Scientist: The target is a DUF4911 domain-containing protein from Desulfofustis, possibly just one domain: MTVFQEKRLTETFFRIEPRQFHLVKFILEGYDNLAVLSSLSSTSGLIRLRCAEESLPDLIGLLTALAPTIKRNRLV

The starting nanobody, numbered sequentially along its chain, is: QVQLVESGGGLVQPGGSLRLSCAASGSNFSSNLMGWYRQAPGKQRELVAHILPRGSTYYADSVKGRFTISRDNAKNTVYLQMNSLKPEDTAVYYCNEKALGGGEDFNPGAGGYDSWGQGTQVTVSS

Predicted complex (target, then binder):
């Protein structure tokens, strides 16, 4: 679809360790107007991220940059 | 290769304002997370603010409502407008640049994923 309504939201789904949910939520939702995080299953760790379509590259970039740090922090 | 140069620090009275600038070179600035950190003597360096490439911002609670981070991607420059300054804001302020998209391919030992400026002193004193 090539028509842009600039206000269009998109949904992206990820699976994370359930105990990481609060950390991921605090980080992502700490940025103004970036994304809204919802847990779809607290046991499987399935989450939904809603963001403006134009923000998706920033959201993906941020998640990619944080993934190794989140995994390393399990040792803490 | 990446160089970050801060400017705009100085001595100011409580309640005053300063605007910090950080000019970047040698990087893909418009695709990177930019940030300001500060370090007071005897304390650990702390995050002040982040700004994502498309303008979403994050602020530490201690500065929220008083400081504003902004960026000009055409000039490869990030700014920190500091209003209502308090003695507790006294610190060396550092500009920081982080590459986004470096997930599992990101290797800290293979090159700089973070770049830091030299710092600029901000002193808030009567």
């Amino acid at each position: 679809m090539t028509v842009f309504q600039e206000k269009r939201l998109t949904e992206t789904f990820f699976r994370i360790e359930p105990r990481q949910f609060h950390l991921v939520k605090f980080i992502l939702e700490g940025y103004d107007n970036l994304a809204v995080l919802s847990s779809l299953s607290s046991t499987s760790g399935l989450i939904r991220l809603r963001c403006a379509e134009e923000s998706l590259p920033d959201l993906i970039g941020l998640l990619t940059a944080l993934a190794p740090t989140i995994k390393r922090n399990r040792l803490v | 290769q990446v160089q970050l140069v801060e400017s705009g620090g100085g001595l100011v009275q409580p309640g005053g304002s300063l605007r910090l600038s950080c000019a970047a070179s040698g990087s893909n600035f418009s695709s990177n997370l930019m940030g300001w950190y500060r370090q007071a003597p005897g304390k650990q360096r702390e995050l002040v603010a982040h700004i994502l490439p498309r303008g979403s911002t994050y602020y530490a609670d201690s500065v929220k409502g008083r400081f504003t981070i902004s960026r000009d991607n055409a000039k490869n420059t990030v700014y920190l407008q500091m209003n209502s300054l308090k003695p507790e804001d006294t610190a060396v302020y550092y500009c920081n640049e982080k590459a986004l998209g470096g997930g599992e391919d990101f290797n800290p030992g293979a090159g700089g994923y973070d770049s830091w400026g030299q710092g600029t002193q901000v002193t808030v004193s009567s």

Where does it sit?

Colleague: CDR2 covers the target's G30, Y31, D32 and L34 and reaches the helix bearing D58, while CDR3 rests L100 against target G61. All structures and outcomes here are computed, with binding predicted from a modelled interface rather than measured.

Scientist: The first trial is G101->M + E104->D, in CDR3. G101 grazes target G61 and T64, and E104 has no steady partner.

Colleague: Predicted binding is weaker, with no reliable pose. The sparse original contacts don't explain why.

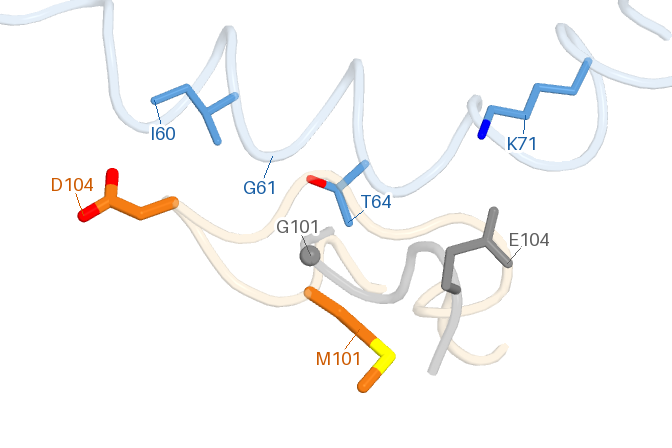
G101->M + E104->D near target G61 and T64, with old side chains gray, new ones orange and target residues blue. Only one of the repeated predictions is pictured each time, with dashes for its possible hydrogen bonds; the text follows the consensus of the predictions, so the two can differ.

Scientist: What about R54->Q + A99->L? Binder R54 salt-bridges target D58, packs on P57 and hydrogen-bonds to the backbone of target E54. A99 brushes target A65.

Colleague: That is expected to reduce affinity, and the pose becomes uncertain. Neutral glutamine cannot form the salt bridge, which may contribute.

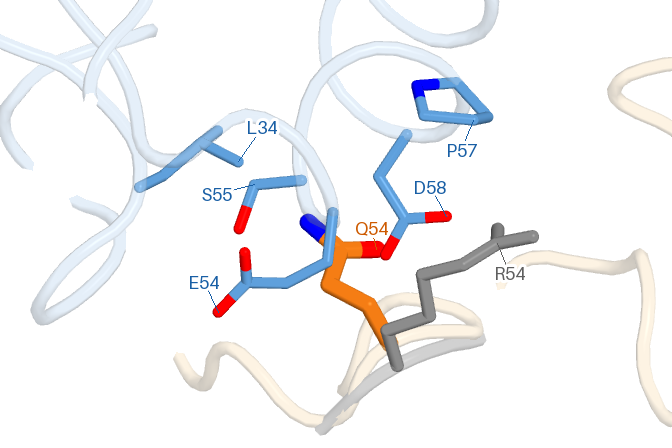
R54->Q near target E54, P57 and D58.

Scientist: And S56->N + T57->I + E104->D? Binder S56 and T57 both hydrogen-bond to target D32's backbone, and E104 is unengaged.

Colleague: Binding is predicted to weaken, without a settled placement. T57 bonds through its own backbone, so any harm there would probably be indirect, through loop shape.

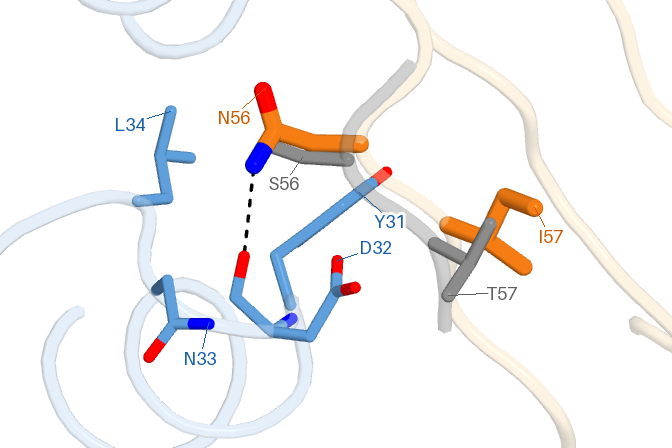
S56->N + T57->I beside target Y31 and D32.

Scientist: Take L52->Y + T57->V. Binder L52 lies against target Y31, L34 and D58, while T57 pairs with D32's backbone.

Colleague: The pair is expected to reduce affinity. No clear pose emerges, but tyrosine may be too large for leucine's niche.

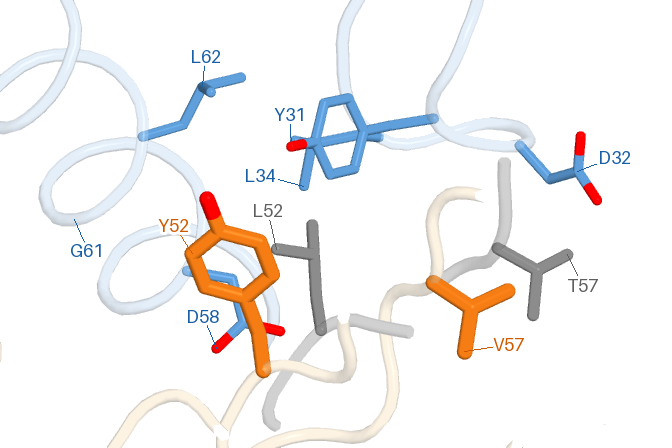
L52->Y + T57->V among target Y31, D32, L34 and D58.

Scientist: How does E104->D + D105->Y fare? Neither CDR3 residue holds a steady target contact.

Colleague: Predicted binding is much stronger, and this becomes the working design. Y105 packs on target I27, L62, A65 and L66, hydrogen-bonds to Y31 and pairs backbones with A65. Binder D104 meets target P68, and binder F106 gains target I27 and T69. Tyrosine probably suits this greasy patch far better than aspartate, though neither replacement is tested alone.

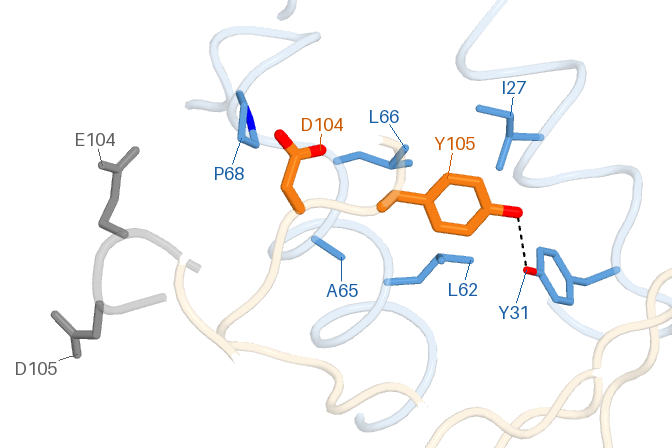
E104->D + D105->Y with target I27, Y31, L62, A65, L66 and P68.

Scientist: From there, what of P53->R + R54->A + T57->V? Binder P53 and R54 contact target D58, and T57 bonds to D32.

Colleague: Expected affinity falls sharply, and docking is unresolved. Losing the salt bridge and proline's rigidity could both matter, and a neighbouring arginine apparently doesn't compensate.

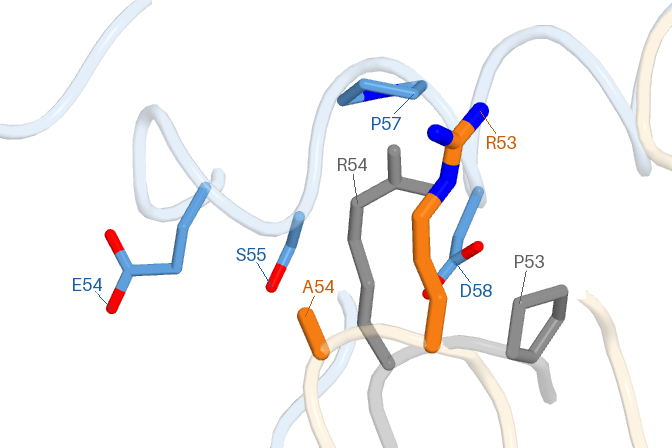
P53->R + R54->A near target P57 and D58.

Scientist: Consider G55->R + G101->H + Y105->R. The glycines skim target D58 and T64 respectively, and Y105 occupies the hydrophobic patch.

Colleague: Predicted binding is far weaker. The pose shifts, neither arginine finds a steady partner, and H101 only grazes target P57 and G61. Binder D104 and F106 lose contacts too. The patch likely disfavors a charge.

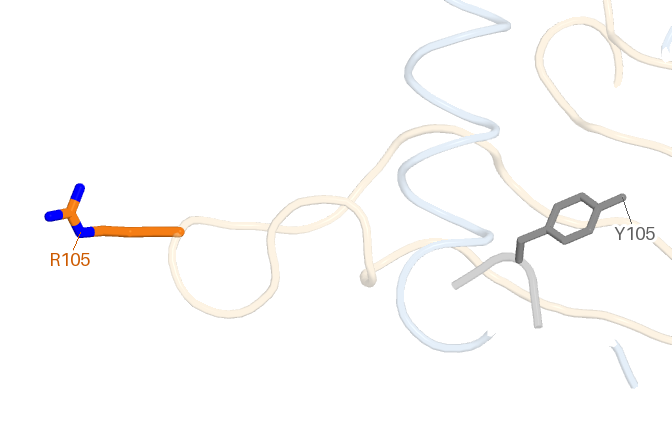
Y105->R, with no target residue close enough to draw.

Scientist: What happens with L52->N + S56->F? L52 covers target Y31, L34 and D58, and S56 bonds to D32's backbone.

Colleague: They are expected to reduce affinity greatly, leaving no trustworthy pose. Asparagine offers less nonpolar surface, and phenylalanine's side chain cannot make serine's hydrogen bond.

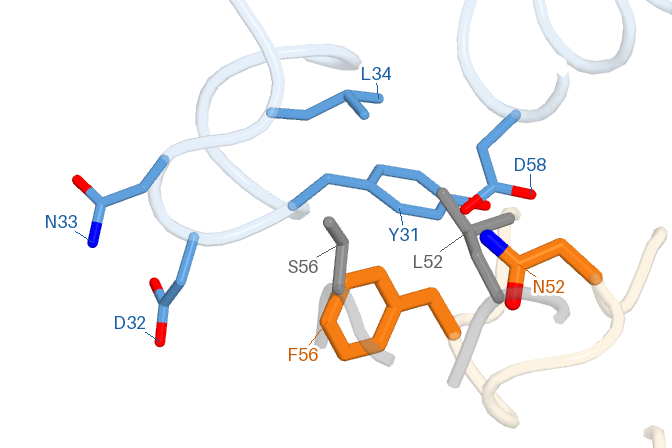
L52->N + S56->F near target Y31, D32 and L34.

Scientist: And S56->H + Y58->D + G103->W? Binder S56 bonds to target D32, Y58 rests on target G30 and Y31, and G103 skims target T64 and A65.

Colleague: Predicted binding is weaker. Yet H56 keeps the bond and adds target N33, L34, S55 and D58, the new aspartate retains tyrosine's partners, and W103 packs on A65. Binder Y105 loses its hydrogen bond to target Y31, which may outweigh the gains.

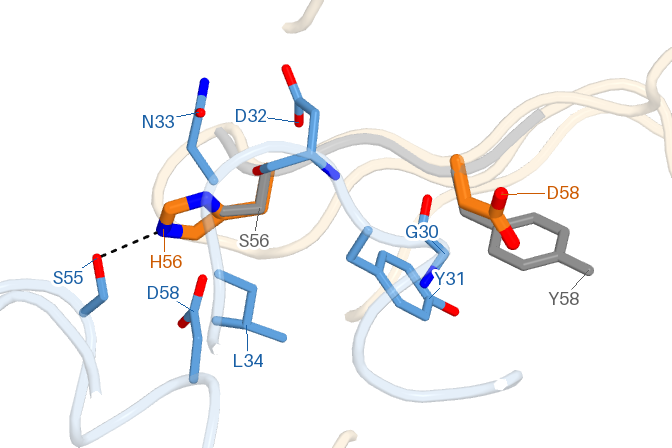
S56->H + Y58->D with target G30, Y31, D32, L34 and S55.

Scientist: Next is H50->L + L100->V + Y105->F. H50 and Y105 both hydrogen-bond to target Y31, and L100 touches target G61.

Colleague: A large loss of affinity is predicted, with no convincing pose. Neither new side chain at 50 or 105 can hydrogen-bond to Y31, a plausible cause, though valine's shorter reach may also count.

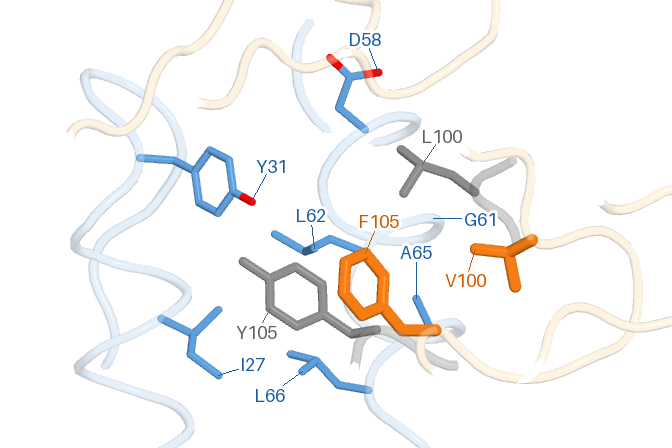
L100->V + Y105->F near target Y31, G61 and L62.

Scientist: What about H50->K + S56->R? Binder H50 packs on and bonds to target Y31, and S56 bonds to D32.

Colleague: Modelled binding is much weaker, and the placement is unclear. Long, charged side chains may fit poorly where compact ones make close hydrogen bonds.

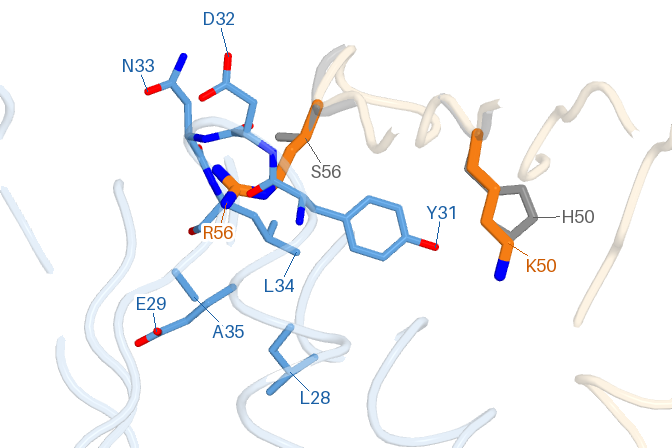
H50->K + S56->R around target Y31 and D32.

Scientist: Then Y58->F + D104->M? Binder Y58 contacts target G30 and Y31, and D104 contacts target P68.

Colleague: This is expected to reduce affinity. The pose moves, with F58 adding target F26 and I27 and M104 meeting target L56. Binder Y105 loses target L62 and its hydrogen bonds to Y31 and A65, probably a poor trade.

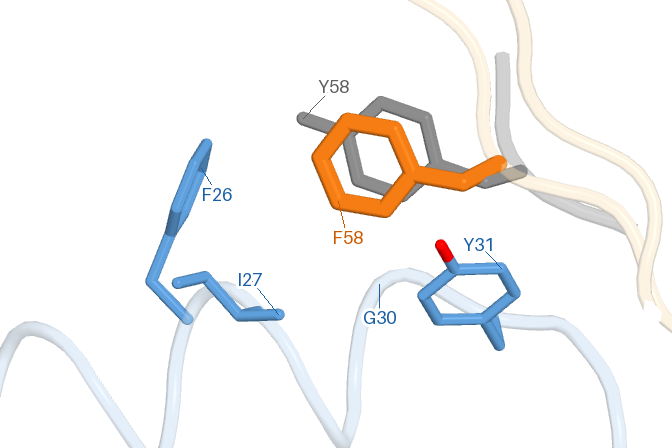
Y58->F beside target F26, I27, G30 and Y31.

Scientist: How about R54->N + G55->M + G101->N? R54 salt-bridges target D58, which G55 brushes, and G101 skims target T64.

Colleague: Predicted binding drops steeply, with no dependable pose. The arginine is gone again, and replacing glycines may also strain the loops.

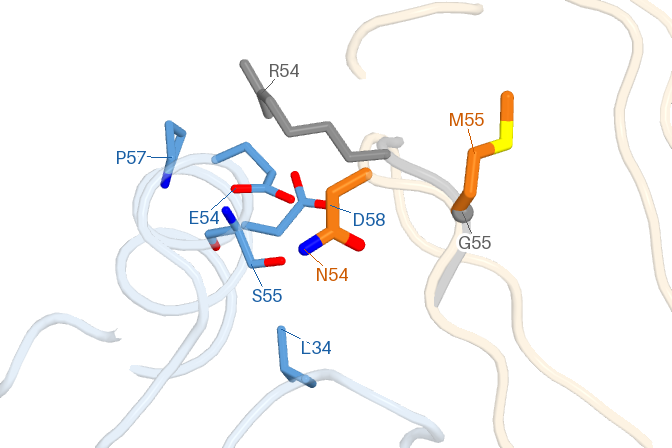
R54->N + G55->M near target P57 and D58.

Scientist: And G101->D + Y105->L + F106->Y? G101 is near target T64, Y105 fills its patch, and F106 packs on target L23, I27, L66 and T69.

Colleague: That is expected to reduce affinity substantially. The binder shifts, L105 lands on target F14, and D101 and Y106 lack steady contacts. Hydrophobicity alone at 105 may be insufficient, and a hydroxyl may not suit F106's largely nonpolar surroundings.

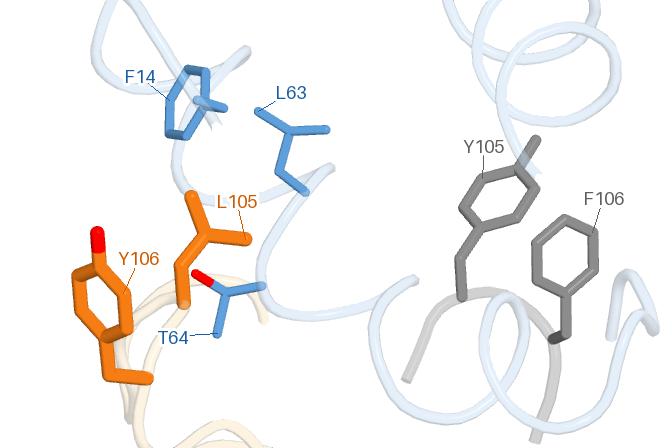
Y105->L + F106->Y with target F14, L63 and T64.

Scientist: Take S56->V + Y58->M + D104->N. The old residues touch target D32, the G30 and Y31 pair, and P68, respectively.

Colleague: Predicted binding is far weaker, and no firm pose results. Removing serine's hydroxyl and tyrosine's ring together may loosen CDR2's hold.

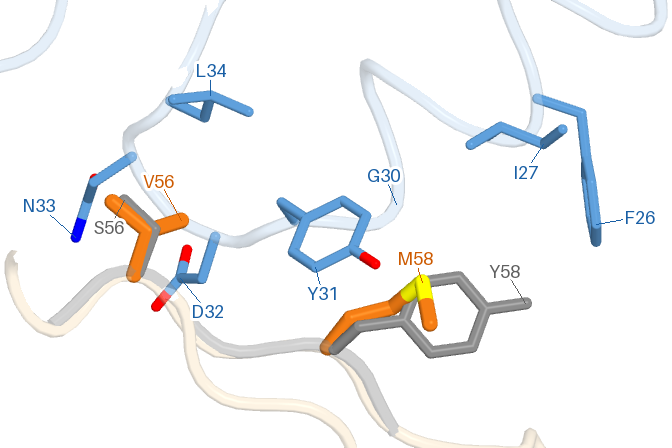
S56->V + Y58->M near target G30, Y31 and D32.

Scientist: What of L33->I + L52->T + G103->K? CDR1's L33 grazes target Y31, L52 packs on Y31, L34 and D58, and G103 skims target T64 and A65.

Colleague: Expected affinity is much lower, with the pose undetermined. Threonine may underfill leucine's space, and lysine could crowd the helix.

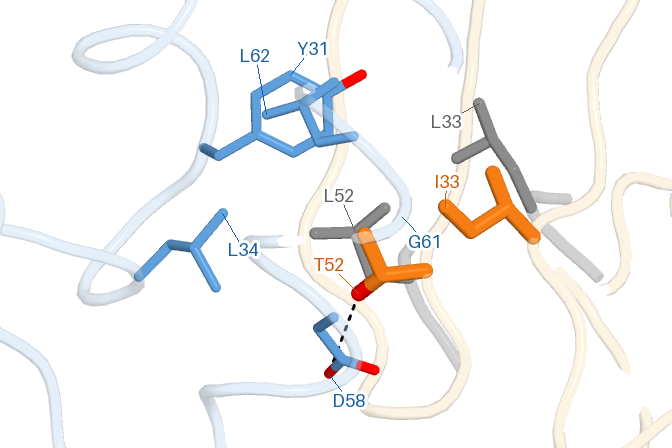
L33->I + L52->T near target Y31, L34 and D58.

Scientist: How does Y58->H + K98->R + G101->M do? Binder Y58 lies on target G30 and Y31, K98 has no steady partner, and G101 brushes target T64.

Colleague: It is expected to enhance affinity and becomes the working design. H58 keeps both partners and hydrogen-bonds to G30's backbone, M101 packs on T64, and R98 stays unengaged. CDR2 gives up some contacts, including S56's bond to target D32. The new bond and packing may compensate, but G101->M also appears in an earlier setback, so credit is uncertain.

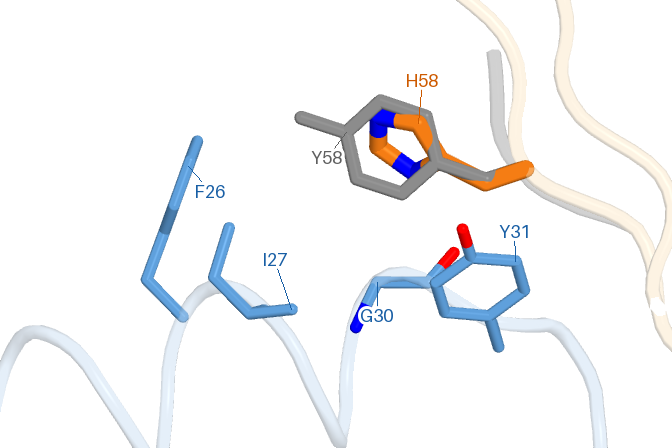
Y58->H beside target G30 and Y31.

Scientist: And P53->A + G103->F? P53 now just brushes target D58, and G103 skims target T64, A65 and P68.

Colleague: Predicted binding is much weaker, without a credible pose. Such light contacts explain little, though proline and glycine may set the loops' shapes.

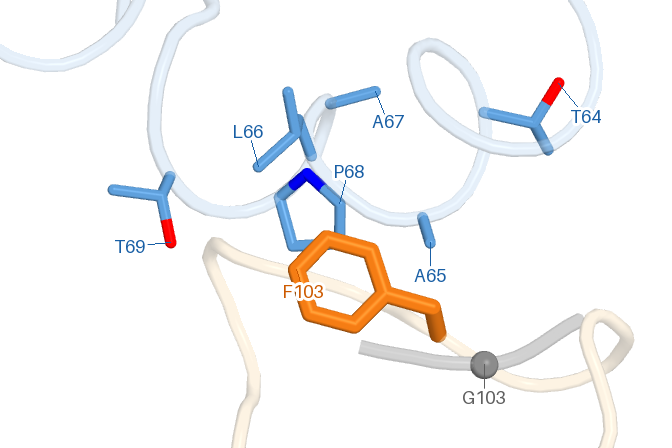
G103->F near target T64, A65 and P68.

Scientist: Which design is best overall?

Colleague: The one carrying Y58->H + K98->R + G101->M + E104->D + D105->Y. Its predicted binding is far stronger than the start's, with moderate confidence in the interface: QVQLVESGGGLVQPGGSLRLSCAASGSNFSSNLMGWYRQAPGKQRELVAHILPRGSTHYADSVKGRFTISRDNAKNTVYLQMNSLKPEDTAVYYCNERALMGGDYFNPGAGGYDSWGQGTQVTVSS

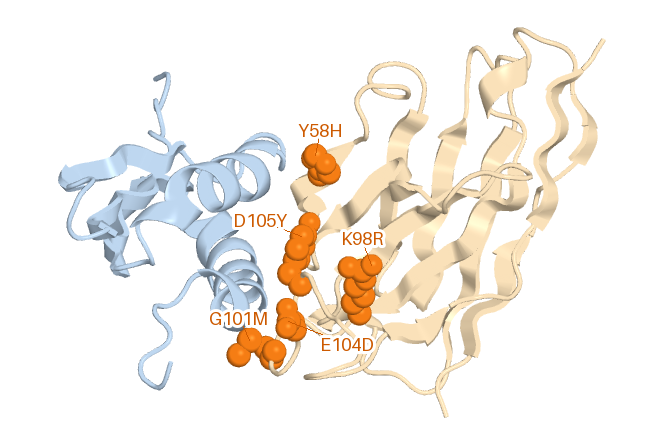
The final complex, target pale blue and binder pale orange, with side chains that differ from the start as orange spheres.

Scientist: So what does this target want?

Colleague: The predictions favor aromatic side chains at binder 105 and 106 over the hydrophobic patch around target I27 and L66, with Y105 and H50 both hydrogen-bonding to target Y31. In CDR2, they favor a medium-sized hydrophobe at 52, arginine at 54 beside target D58, a small polar residue at 56, T57's backbone paired with target D32, and a ring at 58 that can bond to target G30. Binder L100, M101 and D104 add packing along the helix.

They disfavor charge at 105, long basic residues at 50 and 56, replacing P53 or the glycines at 55 and 103, and extra contacts gained at Y105's expense. Every trial combines replacements, so these preferences remain inferences.